# Designing an antibody Fv against ComFB

A glutamate sits where the last helix of the Bacillus subtilis competence protein ComFB gives way to its tail, offering a partner both charge and hydrogen bonds. ComFB was the target of this antibody Fv design. No affinity measurements stand behind what follows; the structures and outcomes are all predictions.

Target: MLVNSKEIVMKELLDRYMDQLHMACTCQVCQNDVLALSLNKVSPSYVTDFKKIAYTKAELVDKQKNTAMLVILAESAAVVSESPSDLCQTKQEEAFIN

Starting Fv: VH: QVQLQESGPGLVKPSETLSLTCTVSGFSVSDRALHWVRQAPGKGLEWLGVIYKKGNTHYNTPFTSRLTISVDTSKNQFSLKLSSVTAADTAVYYCARSGRIVLDHWGQGTLVTVSS VL: EIVLTQSPDFQSVTPKEKVTITCRASQSVHTNLHWYQQKPDQSPKLLIKHASTLESGIPSRFSGSGSGTDFTLTINSLEAEDAATYYCQQSNTRPWTFGQGTKLEIK

Predicted structure:
């Protein structure tokens, strides 16, 4: 296997703290867009053994690393909320027209 | 006063097409996402699909080959067509609208029975 | 597809008691979970939106809580008119799905 363990960590942080990010739409499309923007702003952490994912998850205990990732998530949530994808369920429902 | 009202035949023969219309008032069909939900007698609710303001649709997986949802803006109506029906399609059919990804207004429902 | 499992399926309750109904999602739906009440021979009626927000016109004895996979609908002092079937529904991901329902009856 080859996986970027930051994807798992960032998704866990998003799931845990999403209520505090004040997203304009919380549908899965908007969640994925927040994750993509956030992952592009962090150093990847590739592993080939899934036991090593646990070491990356231990970073969630470190307050400075946790806070840094939460700031990135909050910044990404603001960007996505301001300009949601055309695939966003709320954007498809409402008169969201320029 | 937002209102939705289903109409159509109450009896449909097997293998034929079930066709229902939802007439709406208090809003335009072109301004909201519009859904169909059904409930077999004594059973739970089943989401069938949605049509969005731009005319694009999403259907629940079992219905992708049989279901068509469409809009008639001139009559302020949207409709459901379900082809090749069987007894398993006997249900109360509801139209509903959504806002902020919540089904906030529902029609009263219409029973459709599939029987010979 | 996200499966919603409600508990209990059925409950017979005494007026003025506190009633708790749970909904568990097979994967996280965050706060994109909503509760509906359906009385016999009526259409569903929205009670709680986005896990915890009470819909306008719904009595304050109803409340909702939870996020992620575990959600609760609470009726703090049951009234006779609350005899109905209650459904949770998620809109996090299409297809939208409903729980199987919880039927409340009055003793």
């Amino acid at each position: 296997m080859l996986v970027n363990s930051k994807e798992i960590v960032m998704k866990e942080l998003l799931d845990r703290y999403m209520d505090q990010l004040h997203m304009a739409c919380t549908c899965q499309v908007c969640q994925n867009d927040v994750l993509a923007l956030s992952l592009n702003k962090v150093s990847p952490s590739y592993v080939t053994d899934f036991k090593k994912i646990a070491y990356t998850k231990a970073e969630l205990v470190d307050k400075q690393k946790n806070t840094a990732m939460l700031v990135i998530l909050a910044e990404s949530a603001a960007v996505v909320s301001e300009s949601p994808s055309d695939l966003c369920q709320t954007k498809q429902e409402e008169a969201f027209i320029n | 006063q937002v209102q939705l009202q289903e109409s159509g035949p109450g009896l449909v023969k097997p293998s034929e097409t079930l066709s229902l219309t939802c007439t709406v008032s208090g809003f335009s069909v072109s301004d909201r996402a519009l859904h169909w939900v059904r409930q077999a007698p004594g059973k739970g609710l089943e989401w069938l699909g949605v049509i969005y303001k731009k005319g694009n649709t999403h259907y629940n997986t079992p219905f992708t080959s049989r279901l068509t949802i469409s809009v008639d803006t001139s009559k302020n109506q949207f409709s459901l067509k379900l082809s090749s029906v069987t007894a398993a399609d006997t249900a109360v059919y509801y139209c509903a609208r959504s806002g902020r990804i919540v089904l906030d207004h529902w029609g009263q429902g219409t029973l459709v029975t599939v029987s010979s | 597809e996200i499966v919603l499992t409600q508990s209990p399926d059925f409950q017979s309750v005494t007026p003025k008691e506190k009633v708790t109904i749970t909904c568990r999602a097979s994967q996280s739906v965050h706060t994109n979970l909503h509760w509906y009440q359906q009385k016999p021979d009526q259409s569903p009626k929205l009670l709680i939106k986005h896990a915890s927000t009470l819909e306008s016109g719904i009595p304050s004895r109803f409340s909702g809580s939870g996020s992620g996979t575990d959600f609760t609908l609470t009726i703090n002092s049951l009234e006779a008119e609350d005899a109905a079937t209650y459904y949770c529904q998620q809109s996090n991901t299409r297809p939208w799905t409903f729980g199987q329902g919880t039927k409340l009856e009055i003793k």

H: and L: mark the binder's heavy and light chains, and unprefixed residues belong to the target. Numbering is sequential along each chain. Each candidate was built on and compared with the baseline, the best design so far.

## The CDR-H3 loop

The model said H:Ile101→Met strengthened the interface, and it became the baseline. The starting Fv had no reliable placement on ComFB. H:Met101 now lay against Thr26, Cys27 and Gln89, with its backbone hydrogen-bonded to Glu93. A flexible, unbranched side chain plausibly reached this surface more easily than β-branched isoleucine.

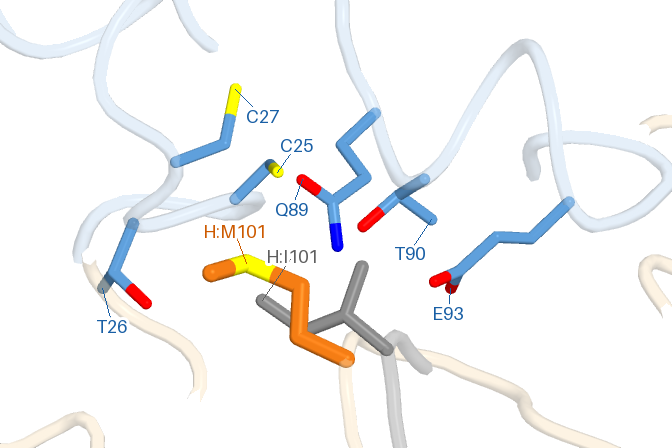
H:Ile101→Met, with the old side chain gray, the new one orange, and target residues including Thr26, Cys27, Gln89 and Glu93 blue. Only one of the repeated predictions is pictured each time, with dashes for its possible hydrogen bonds; the text counts only contacts that most of the models share.

H:Arg100→Trp + L:Ser91→Leu appeared to impair predicted binding severely and was dropped. H:Arg100 had hydrogen-bonded to the backbones of Ala24 and Ile97, while L:Ser91 in CDR-L3 only grazed Gln89. Afterwards the complex could not be modelled with confidence. Lost arginine bonds or added bulk at either position could have been responsible.

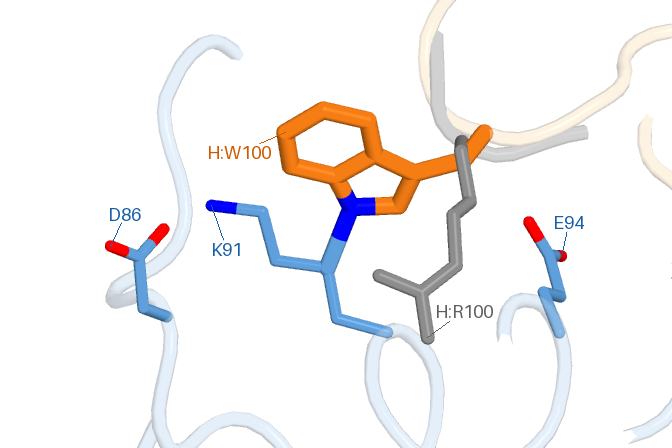
H:Arg100→Trp near Asp86, Lys91 and Glu94, with the old binder laid onto the new pose.

## The heavy chain and the target's tail

H:Lys53→Arg + H:Gly99→Asn + L:Ser52→Thr left the Fv about as good a predicted binder, so the baseline stayed. In CDR-H2, arginine kept lysine's bond to the Glu94 backbone but traded Lys91, Gln92 and Glu93 for Ala95 and Phe96. H:Asn99 in CDR-H3 skimmed the target as glycine had, and L:52 in CDR-L2 made no lasting contact either way. Gains and losses seemed to cancel.

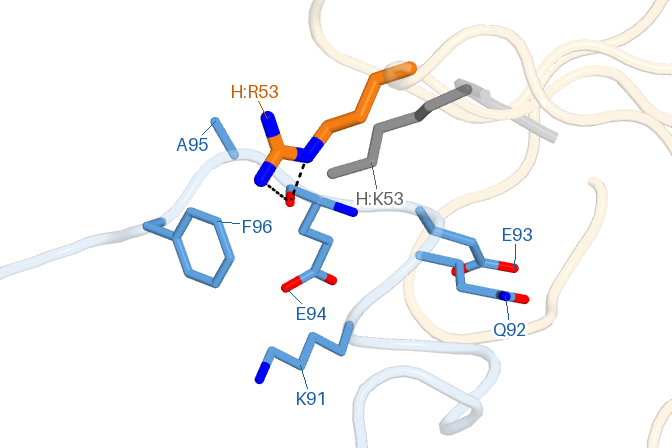
H:Lys53→Arg beside the target stretch from Lys91 to Phe96.

According to the model, H:Asn56→Thr left the interface about as strong, and it was not kept. This CDR-H2 position lost its hydrogen bond to Gln92, while L:Ser67 gained one to Asp19. The Gln92 bond was apparently dispensable or compensated.

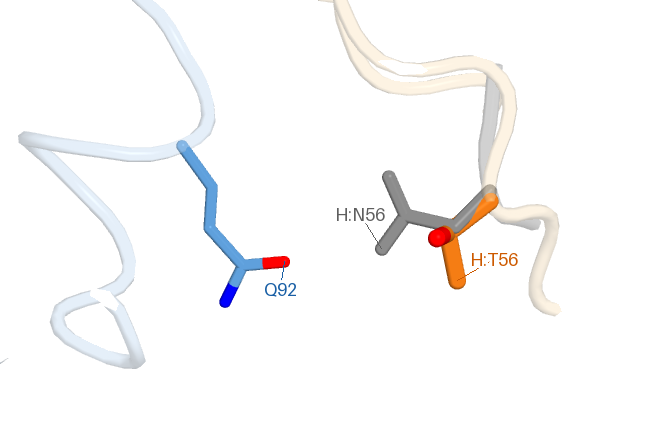
H:Asn56→Thr beside Gln92.

H:Lys53→Arg + H:Arg100→Asn + L:His30→Thr appeared to impair modelled binding and was discarded. H:Arg53 shifted to Ala95 and Asn98. H:Asn100 kept a backbone bond to Glu93 but lost arginine's reach to Ala24 and Ile97. In CDR-L1, threonine retained Met18 and Gln31 but gave up Asp15. Either shortened side chain might explain the decline.

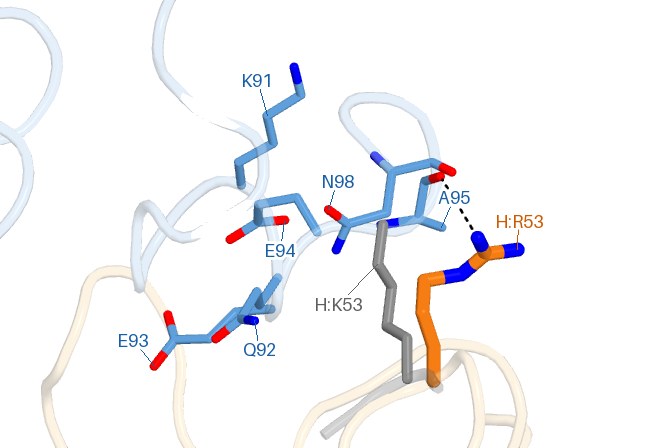
H:Lys53→Arg with Lys91, Glu94, Ala95 and Asn98.

H:Met101→Thr made the Fv a far weaker predicted binder, so methionine stayed. Where methionine had rested on Thr26, Cys27 and Gln89, no dependable binding arrangement remained. Threonine is β-branched like the original isoleucine, and smaller and more polar, which suggested a need for nonpolar reach.

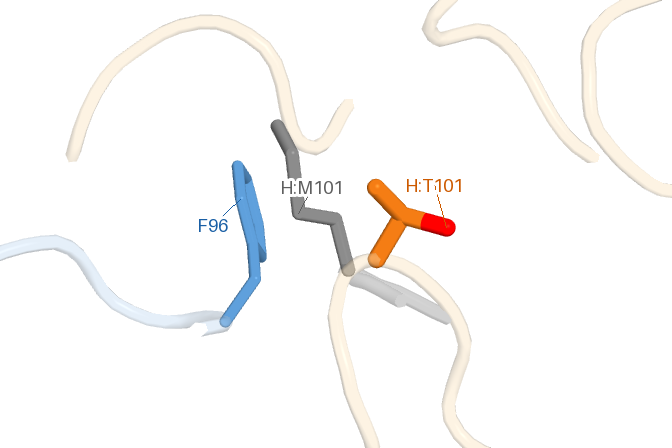
H:Met101→Thr near Phe96, with the old binder laid onto the new pose.

## CDR-L1 and the heavy-chain loops

The model said H:Gly99→Asn + L:Thr31→Arg left interface strength essentially intact, and the baseline held. L:Thr31 had only brushed Met18 and Asp19, whereas arginine formed a salt bridge with Asp19. H:Asn99 stayed marginal. Backbone bonds from H:Ala33 to Glu93 and H:Lys53 to Gln92 disappeared, perhaps offsetting the new charge pair.

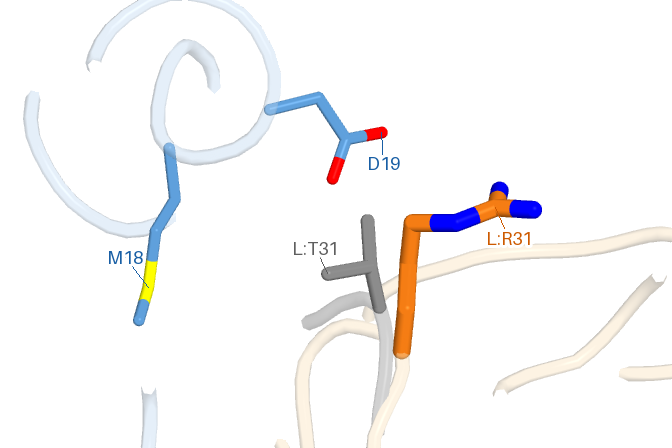
L:Thr31→Arg beside Met18 and Asp19.

H:His58→Tyr + H:Gly99→Asn + L:Thr31→Arg appeared to improve predicted binding, and all three were carried forward. L:Arg31 again paired with Asp19, H:Asn99 just grazed Glu93, and L:Asn92 gained hydrogen bonds to Gln28. Only H:Tyr58 distinguished this candidate from the previous one, so it made the difference in this background. Yet neither histidine nor tyrosine at that CDR-H2 position held contact with ComFB, so the effect was presumably indirect.

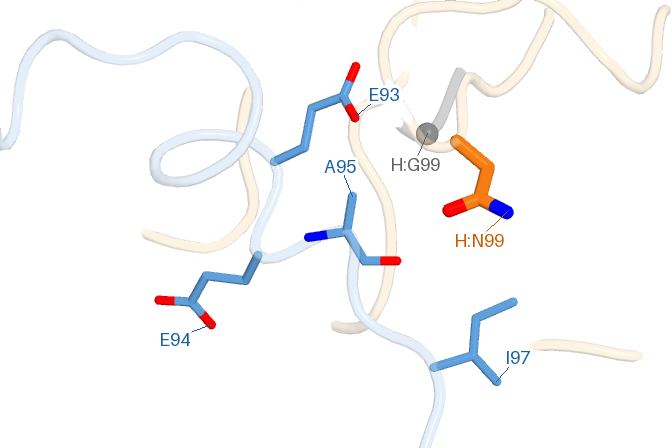
H:Gly99→Asn with Glu93, Glu94, Ala95 and Ile97.

## CDR-H2 and the paired glutamates

H:Tyr52→Glu + H:Asn56→Tyr left a much weaker predicted binder and was dropped. H:Tyr52 had lain against Gln92 and Glu93, with H:Asn56 at the fringe of Gln92. The altered Fv could not be placed reliably. Replacing an aromatic ring with a carboxylate beside Glu93 probably cost packing and added repulsion, though the bulkier H:Tyr56 may also have contributed.

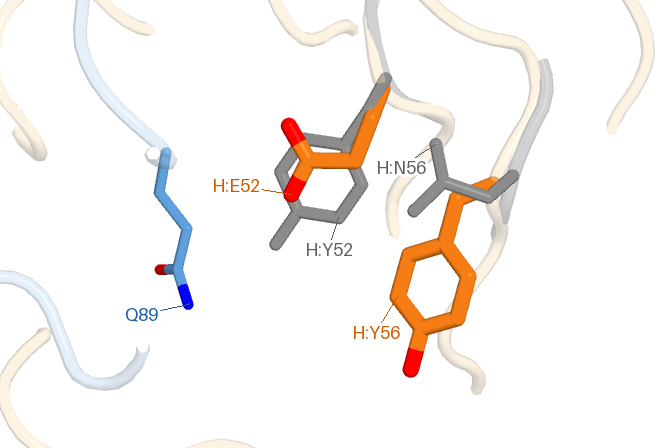
H:Tyr52→Glu + H:Asn56→Tyr near Gln89, with the old binder laid onto the new pose.

In the model, H:Lys53→Arg + H:Asn99→Tyr strengthened the interface, giving a new baseline. Lysine had merely leaned on Glu94, and arginine added a salt bridge. Tyrosine settled against Ala95, where asparagine had offered little contact. Next door, H:Arg100 gained a bond to the Ala95 backbone and packing with Ile97. H:Arg53 had brought no net gain in earlier combinations, so the credit belonged to the pair in this background.

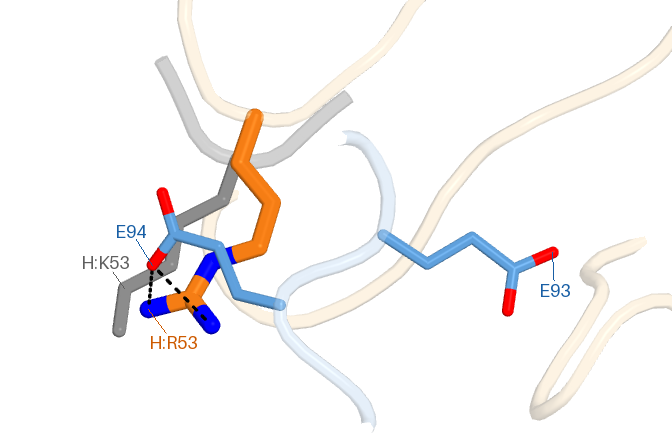
H:Lys53→Arg beside Glu93 and Glu94.

H:Lys54→Arg appeared to impair computed binding and was rejected. Lysine's faint contact with Glu94 vanished. H:Arg53 picked up Ala95 and lost its salt bridge, while H:Tyr99 and H:Arg100 lost their hold on Ala95. Even a charge-conserving substitution seemed able to unsettle its neighbours.

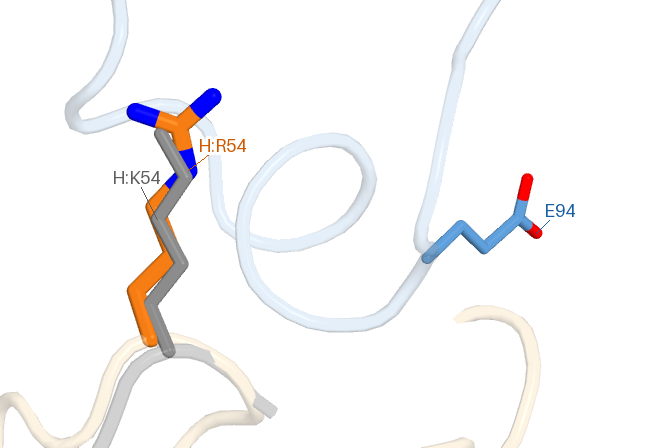
H:Lys54→Arg beside Glu94.

## CDR-H3 and CDR-L3 around Gln89 and Glu93

H:Arg100→Leu + L:Arg94→Leu left the Fv a weaker predicted binder and was not kept. H:Leu100 preserved the backbone bond to Glu93 and packing with Ile97, but not the bond to Ala95. L:Leu94 still met Gln89 but lost hydrogen bonds to Gln92 and the Leu87 backbone. Leucine apparently could stand in for arginine's hydrocarbon stem but not its polar tip.

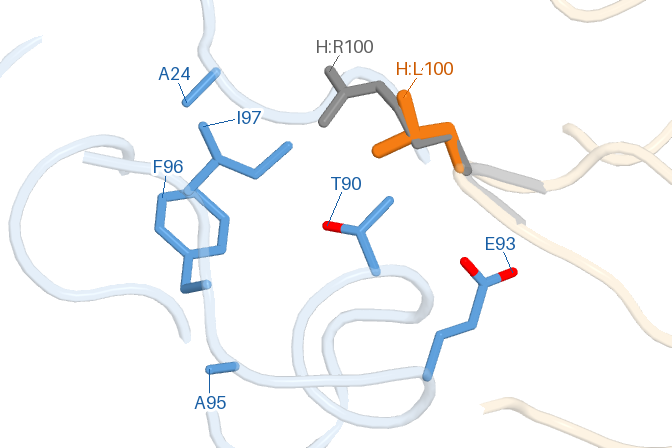
H:Arg100→Leu with Ala24, Glu93, Ala95 and Ile97.

The model said H:Arg100→Glu + L:Arg31→Thr greatly weakened the interface, so both arginines stayed. H:Glu100 kept only the backbone bond to Glu93, losing Ala95 and Ile97. L:31 scarcely reached Asp19 before or after. A negative charge near Glu93 and Glu94 was therefore the likelier cause, although it was not tested alone.

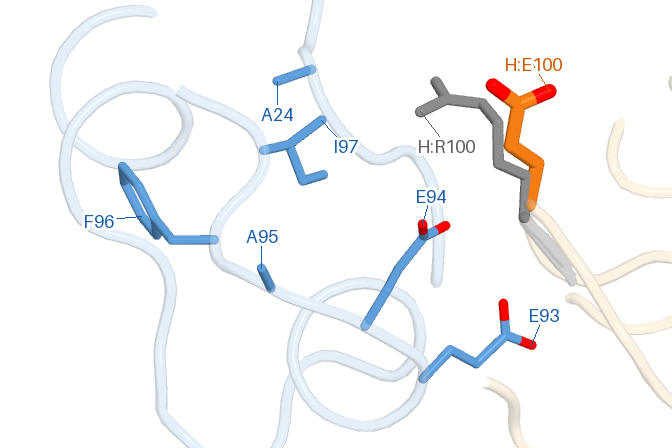
H:Arg100→Glu with Glu93, Glu94, Ala95 and Ile97.

L:Thr93→Gln appeared to impair predicted binding and was dropped. Both side chains only skimmed Gln28 and Gln89, so local contacts did not explain the result. Farther away, the H:Arg53 salt bridge and the Ala95 contacts of H:Tyr99 and H:Arg100 were lost, possibly through a shift in the pose.

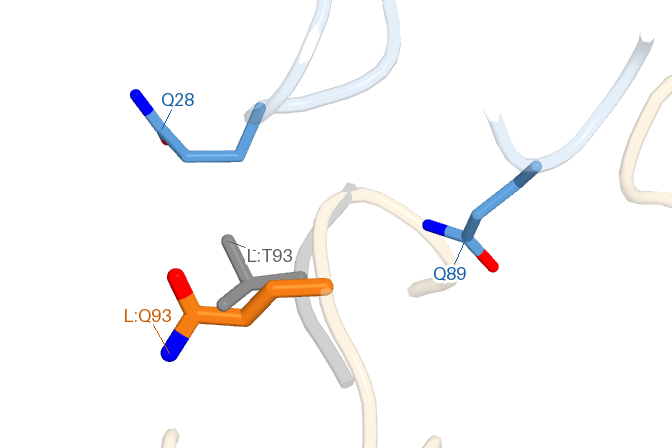
L:Thr93→Gln beside Gln28 and Gln89.

H:Met101→Thr, repeated on this baseline, again left a far weaker predicted binder and was rejected. The backbone bond to Glu93 survived, but packing against Cys25, Cys27 and Gln89 disappeared, as did the H:Arg53 salt bridge. This pointed to methionine's side chain as an anchor for the wider interface.

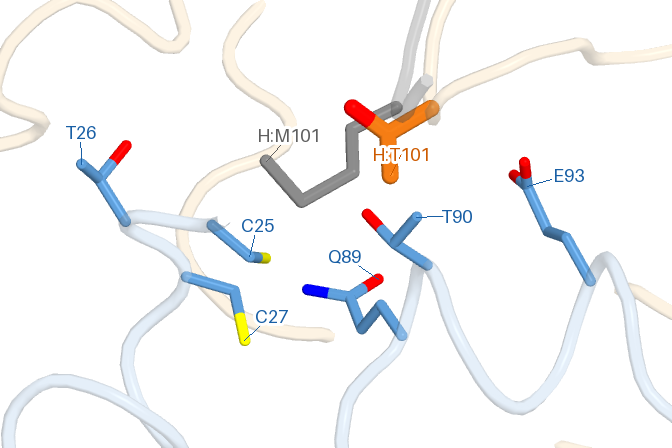
H:Met101→Thr with Cys25, Cys27, Gln89 and Glu93.

## The whole interface

The best design carried H:Lys53→Arg + H:His58→Tyr + H:Gly99→Tyr + H:Ile101→Met + L:Thr31→Arg. It was predicted to bind far better than the start, although confidence in its interface was only moderate.

Final Fv: VH: QVQLQESGPGLVKPSETLSLTCTVSGFSVSDRALHWVRQAPGKGLEWLGVIYRKGNTYYNTPFTSRLTISVDTSKNQFSLKLSSVTAADTAVYYCARSYRMVLDHWGQGTLVTVSS VL: EIVLTQSPDFQSVTPKEKVTITCRASQSVHRNLHWYQQKPDQSPKLLIKHASTLESGIPSRFSGSGSGTDFTLTINSLEAEDAATYYCQQSNTRPWTFGQGTKLEIK

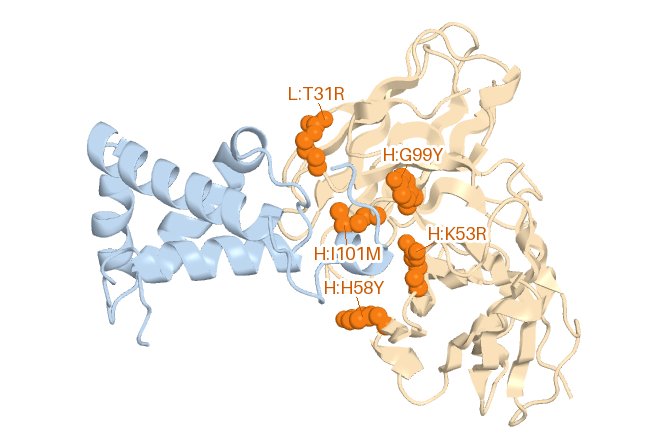
The final complex, with ComFB pale blue, the Fv pale orange and side chains that differ from the start as orange spheres.

The predictions favored a long, unbranched, nonpolar side chain at H:101, against Cys25, Cys27 and Gln89. Around the acidic Glu93 and Glu94, they favored arginines at H:53 and H:100, with tyrosines at H:52 and H:99 for packing, though these were only tested in combinations. Glu93 was held by H:Ser98 and the CDR-H3 backbone. The light chain supplied hydrogen-bonding groups: L:His30 to Asp19, L:Asn32 to Thr26, L:Asn92 to Gln28 and Gln31, L:Arg94 to Leu87 and Gln92, and L:Trp96 to Gln89.

They disfavored β-branched residues at H:101, candidates with acids at H:52 or H:100, and every combination that removed H:Arg100. Enlarging the peripheral H:Lys54 or L:Thr93 also lowered predicted binding, each time alongside a loss of the Glu94 salt bridge and CDR-H3's contacts with Ala95.